Interviewer: The target is an Arc-like DNA binding domain-containing protein from Clostridia, with this sequence: MPEESKISKAQQKAVNKYVKNNYDRINVTFPKGQKKIIRDHARRHGESVNAFIVRSVNERMEREQ

The starting minibinder is: GPEELSPETELMSAAEQLLARLARVDFGGAGDEDEPRWTRTVFIPKEESPAARLFDLLQRLLDEMGDPEAAMAAFREELRAQQ

Computed backbone of the complex, before any changes:
Amino acid sequence: MPEESKISKAQQKAVNKYVKNNYDRINVTFPKGQKKIIRDHARRHGESVNAFIVRSVNERMEREQ
Amino acid sequence: GPEELSPETELMSAAEQLLARLARVDFGGAGDEDEPRWTRTVFIPKEESPAARLFDLLQRLLDEMGDPEAAMAAFREELRAQQ
């Protein structure tokens, strides 16, 4: 299988299981031009795009309870 | 892992493989600004953990550098400095 992998199939399976058990995944789609804007904003505030999106959603949900 | 590897250590060991697979998607190459739409996979941690913080660090480094190899090198430097 992967010839350049340093991680065995057993370790890959364990990592995949860990990610599945500890993260939910969603796909979000943005219109043209938004990638740069969102990336630049997150960078200015020292966080990943992933964290920016998750935090923004959580903050809004917390405010609207 | 043969020894008492924590889940955080196992995630770190696989991070190189995960980022290598994600890097084929090209997070910041030239021409991105002309894409008709942008779809992003968002990973939502079910709870705070050291591993979730490390995964976020990896994503931040990749976002900033746009190069998976550079991001992994910076990630390894951060981990080495913490020990």

Every structure and binding outcome here is a computed prediction, not a measurement.

Do the binder mutations L11W, F55T and D56T compromise recognition of the target?

Designer: Yes, predicted recognition is severely compromised. In the baseline, the best design so far, L11 in the first helix rests against target Y18. In the second helix, F55 meets target Y23 and D56 hydrogen-bonds to target S48. This candidate cannot be placed confidently on the target. Losing aromatic packing may contribute, but the three mutations cannot be separated.

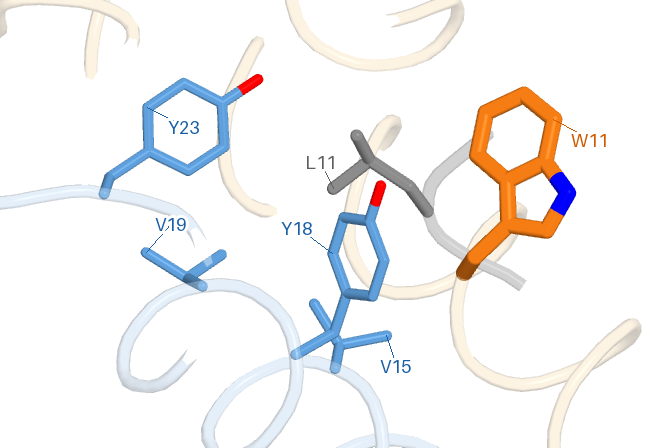
L11W laid onto the baseline pose near target V15, Y18, V19 and Y23, with the old side chain gray, the new one orange and target residues blue. Throughout, dashed lines are the polar contacts of just the one model drawn; only those that persist from model to model count as bonds in the text.

Interviewer: What is the expected effect of L11E on binding?

Designer: Essentially none is expected, so the baseline stays. Glutamate gives up leucine's contact with target Y18 and finds no lasting replacement, which suggests that this hydrophobic contact contributes little.

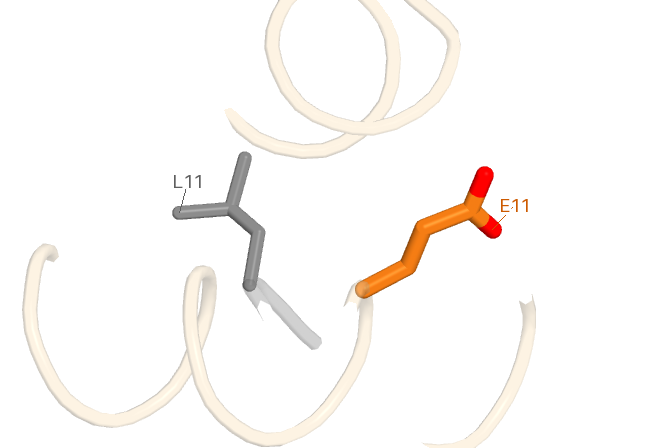
L11E, with the old binder laid onto the new pose and no target residue close enough to draw.

Interviewer: Does L11Q disrupt association with the target?

Designer: No, modelled association is about the same, and L11 stays. Neutral glutamine also loses touch with target Y18. With both polar replacements tolerated, position 11 apparently does not need to be hydrophobic.

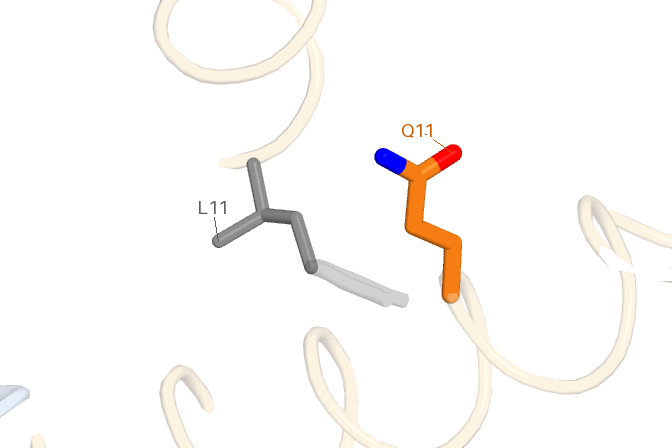
L11Q, with the old binder overlaid on the new pose and no target residue within drawing range.

Interviewer: Do R40N, I44R and A51D compromise recognition?

Designer: Yes, predicted recognition falls sharply, and the baseline stands. Binder R40 and I44 lie in a strand, pairing through their backbones with target V28 and D24. R40 also touches target V49, and I44 lies against target D24 and I26. A51, in the second helix, only grazes target Y18 and Y23. No reliable pose emerges for the candidate. Putting a charge beside hydrophobic target I26 is one plausible cause.

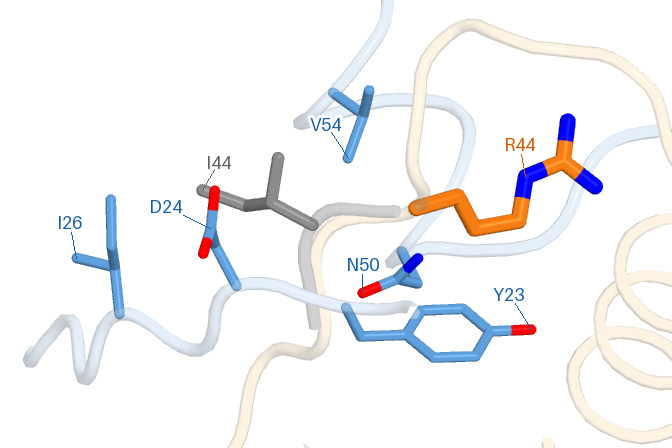
I44R with target Y23, D24, I26, N50 and V54.

Interviewer: What should E35D do to binding?

Designer: It is expected to make little difference, and it is not kept. This loop residue only brushes target K32 with either acidic side chain. Elsewhere, binder R21 gains a hydrogen bond to target N16, without evident benefit.

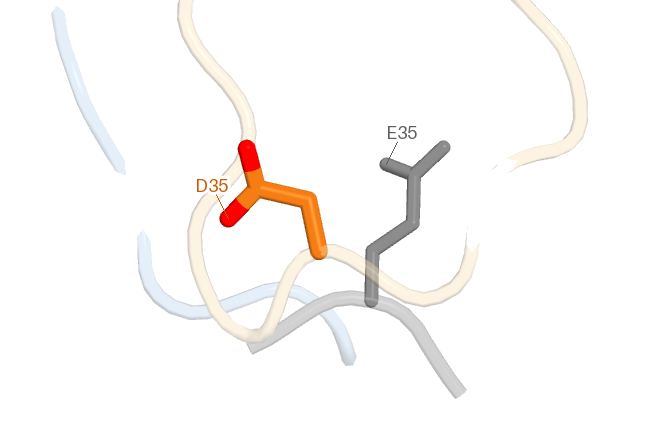
E35D, with no target residue near enough to show.

Interviewer: Do Q17R, K46Y and Q59E disrupt association?

Designer: Yes, association is predicted to weaken, so none is kept. Position 17, in the first helix, shifts from target I7 to V15. The new loop tyrosine keeps lysine's contacts with target N21, N22 and Y23 and adds a hydrogen bond to D24. E59, in the second helix, stays against target N50 and bonds to S48, while binder R60 gains a bond to target G46. However, binder I44, D56 and D63 lose side-chain contacts with target D24, S48 and V49, respectively. Those losses may outweigh the gains.

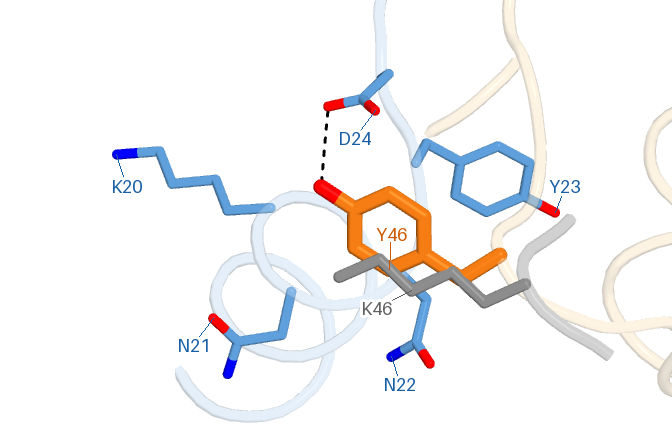
K46Y with target K20, N21, N22, Y23 and D24.

Interviewer: Is recognition compromised by D32W, I44H and R60N?

Designer: Yes, heavily in the prediction, and the baseline is unchanged. Binder D32 sits in a loop without a steady partner, I44 contacts target D24 and I26, and R60, in the second helix, lies along target E47 and S48. The candidate's placement is too uncertain to read new contacts. Polar histidine may suit the surface of target I26 poorly, though its effect is not isolated.

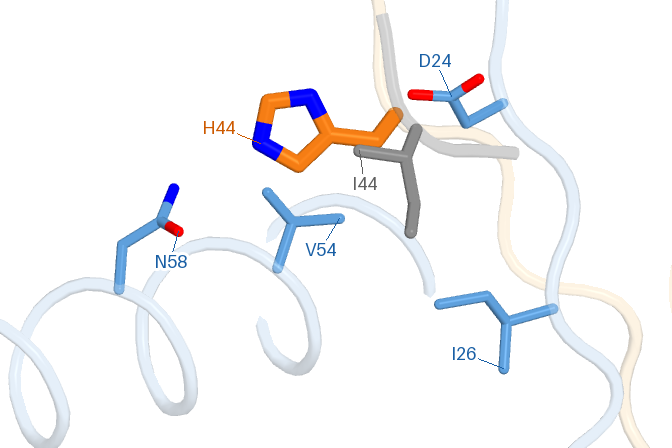
I44H with target D24, I26, V54 and N58.

Interviewer: What is the expected effect of R21L, F43S and K46L?

Designer: They are expected to diminish binding greatly and are dropped. In the baseline, helix residue R21 skims target Q12, strand residue F43 presses against target Y23 and R25, and loop residue K46 spans target N21 to Y23. The candidate has no dependable pose. Small, polar serine cannot supply phenylalanine's broad packing surface, which may be part of the reason.

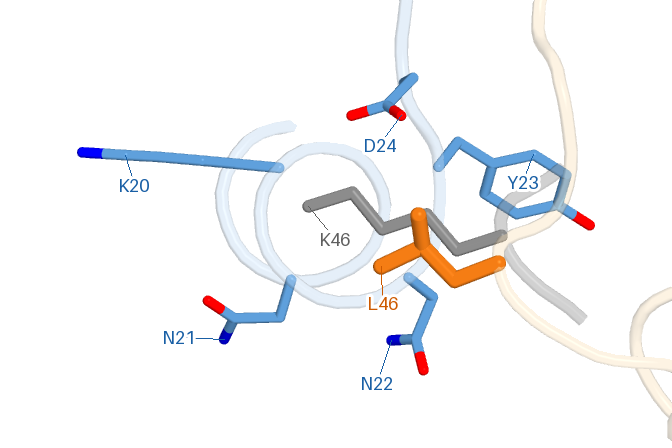
K46L with target K20, N21, N22, Y23 and D24.

Interviewer: Does V42W disrupt association?

Designer: Yes, modelled association is badly disrupted, so valine stays. This strand residue pairs with the backbone of target I26 and tucks its side chain against target I53. With tryptophan, no confident complex is predicted. Here a single mutation is responsible, and I infer that the large ring does not fit this hydrophobic site.

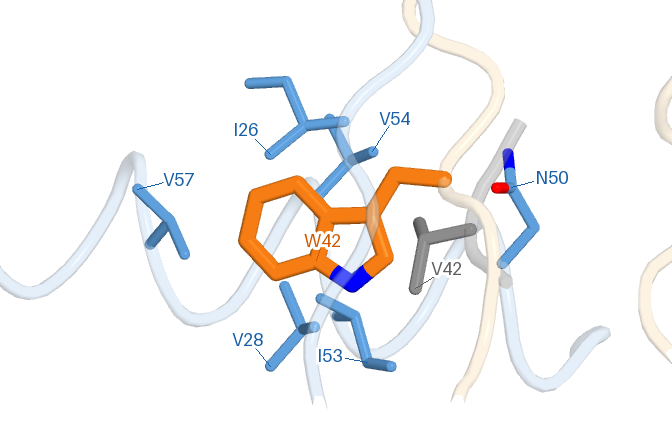
V42W among target I26, V28, N50, I53, V54 and V57.

Interviewer: Do E3P, S13L and Q59F compromise recognition?

Designer: No, predicted recognition improves, and this candidate becomes the baseline. In the first helix, leucine reaches target I7 and V15, where serine has no steady contact. F59 lies against target N50 as glutamine does, and loop position 3 has no regular partner either way. Binder L5, A14 and Q17 also gain contacts with target Q11, Y18 and N16, respectively. Added hydrophobic packing is a reasonable explanation, but the credit belongs to the set.

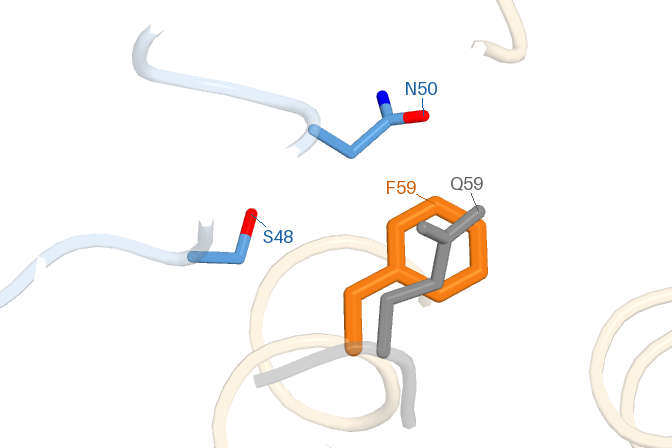
Q59F with target S48 and N50.

Interviewer: How are L5I, F55I and D63S expected to affect binding?

Designer: They are expected to diminish it sharply, so the baseline holds. Loop position 5 still touches target Q11. Binder F55 now spans target Y18 and Y23, whereas isoleucine reaches only Y23. D63, in the second helix, rests on target V49 and hydrogen-bonds to its backbone, while serine merely grazes target R39 and R43. Either loss could matter.

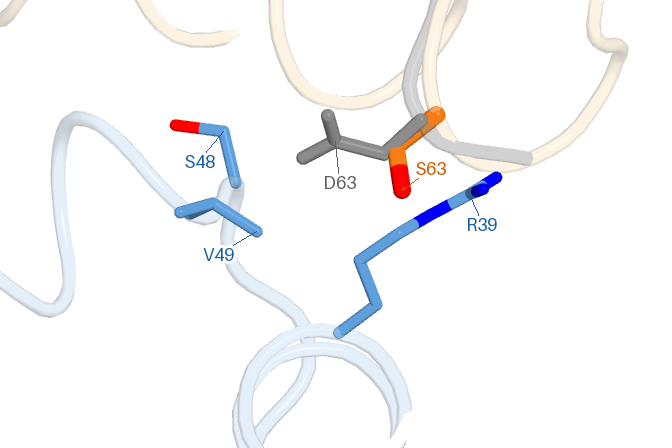
D63S with target R39, S48 and V49.

Interviewer: Is association disrupted by L5F, P45N and R60P?

Designer: Yes, predicted association suffers greatly, and none carries forward. Position 5 loses target Q11, and strand position 45 goes from packing against target Y23 to hardly meeting it. P60 keeps target S48 but loses E47 and the hydrogen bond to the G46 backbone. Binder Q17, I44 and F55 also lose contacts. Proline lacks the backbone hydrogen that helices rely on, so it may distort the second helix.

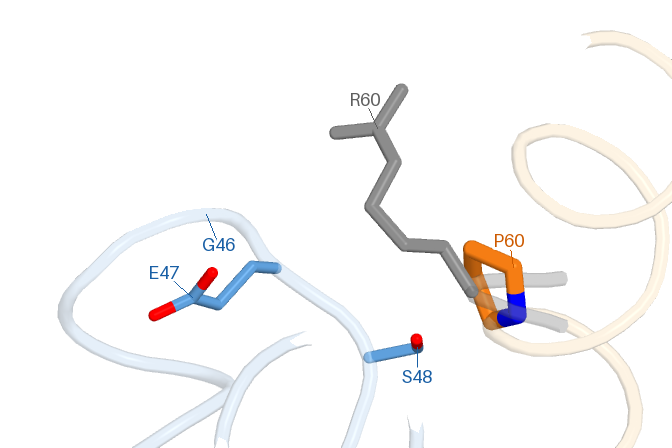
R60P with target G46, E47 and S48.

Interviewer: Do Q17E, R37E and R60T compromise recognition?

Designer: No, computed recognition is about level, and the baseline remains. Position 17 swaps a hydrogen bond with target N16 for one with Q12, keeping V15 and adding V19. Strand position 37 still touches target T29 despite its reversed charge. T60 bonds to the backbone of target S48 in place of G46, and binder E10 gains target Y18. These exchanges may roughly cancel.

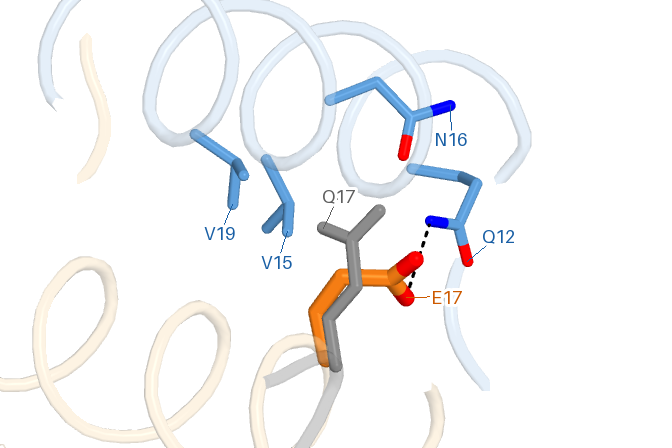
Q17E with target Q12, V15, N16 and V19.

Interviewer: What effect on binding do you expect from F43W, I44L and F59Y?

Designer: A large loss is expected, so they are set aside. W43 keeps phenylalanine's contacts and adds target V19, and L44 keeps target D24, I26 and V54, so the strand contacts do not explain it. Y59 leaves target N50 and only skims S48. Binder L11 gains target Y18, but binder L5, L13 and A14 lose target Q11, V15 and Y18, respectively. The helices may be seated less well.

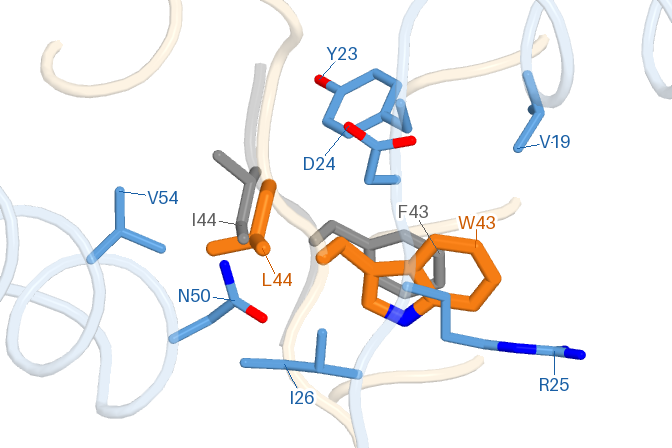
F43W and I44L with target V19, Y23, D24, R25, I26, N50 and V54.

Interviewer: Does R21Q disrupt association?

Designer: No, association is predicted to improve, and Q21 joins the baseline. Arginine in the binder's first helix lies against target R25, bringing two positive charges together. Neutral glutamine hydrogen-bonds to R25 instead. The gain probably comes from replacing repulsion with a compatible polar contact.

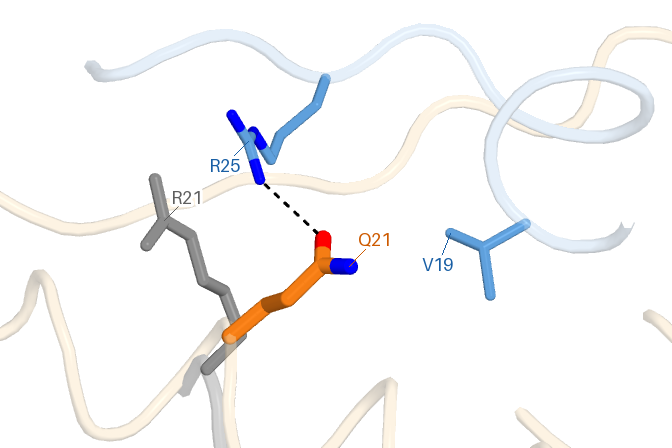
R21Q with target V19 and R25.

Interviewer: Do L19A, G29D and P36E compromise recognition?

Designer: No, modelled recognition improves, and all three are kept. Loop residue G29 has no steady partner, whereas aspartate hydrogen-bonds to the backbone of target G33 and lies against K35, whose positive charge should suit it. Loop position 36 keeps its backbone bond to target K32, and helix position 19 makes no lasting contact either way. The new contacts point toward D29, but no candidate tests it alone.

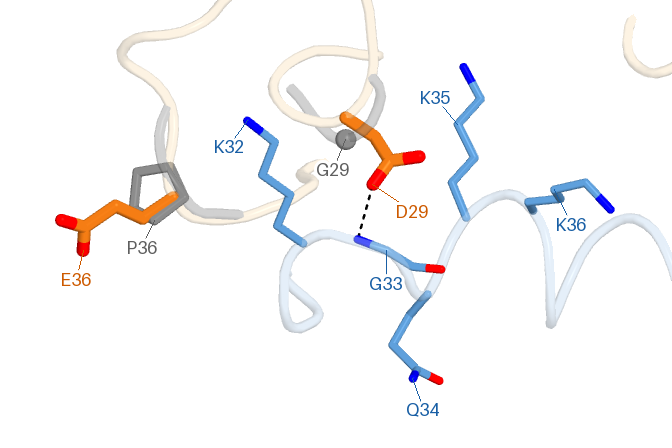
G29D and P36E with target K32, G33, Q34, K35 and K36.

Interviewer: Which design is best overall?

Designer: That one, carrying E3P, S13L, L19A, R21Q, G29D, P36E and Q59F. It is predicted to bind far better than the start, with a confidently modelled interface. Its sequence is: GPPELSPETELMLAAEQLAAQLARVDFGDAGDEDEERWTRTVFIPKEESPAARLFDLLFRLLDEMGDPEAAMAAFREELRAQQ

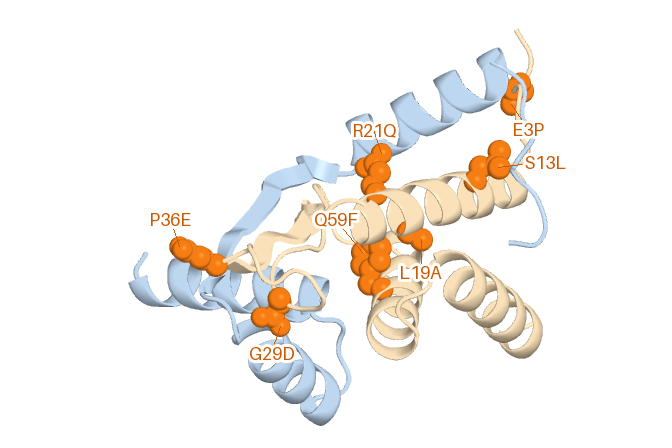
The whole final complex, with the target pale blue, the binder pale orange and side chains that differ from the start as orange spheres.

Interviewer: What does this target want from a binder?

Designer: The predictions favor a binder strand whose W38, R40, V42 and I44 pair with the backbones of target F30, V28, I26 and D24. They favor a compact hydrophobic side chain at 42, where tryptophan alone is very costly. The best design also keeps aromatic W38 and F43, branched I44, and P45 against target Y23.

Around that strand, they favor hydrophobic L13 against target I7 and V15, aromatic F55 across target Y18 and Y23, F59 against target N50, and D63 bonding to the backbone of target V49. Near the target's positive charges, they favor neutral, polar Q21 by target R25 and acidic D29 by target K35. Of these surrounding positions, only 21 is supported by a single mutation. Binder position 11 tolerates polar residues.

The predictions argue against bulk at binder position 42 and positive charge at 21. More tentatively, because the mutations come in groups, they discourage polar or charged residues at 44, smaller side chains at 43, 55 and 63, and proline at 60.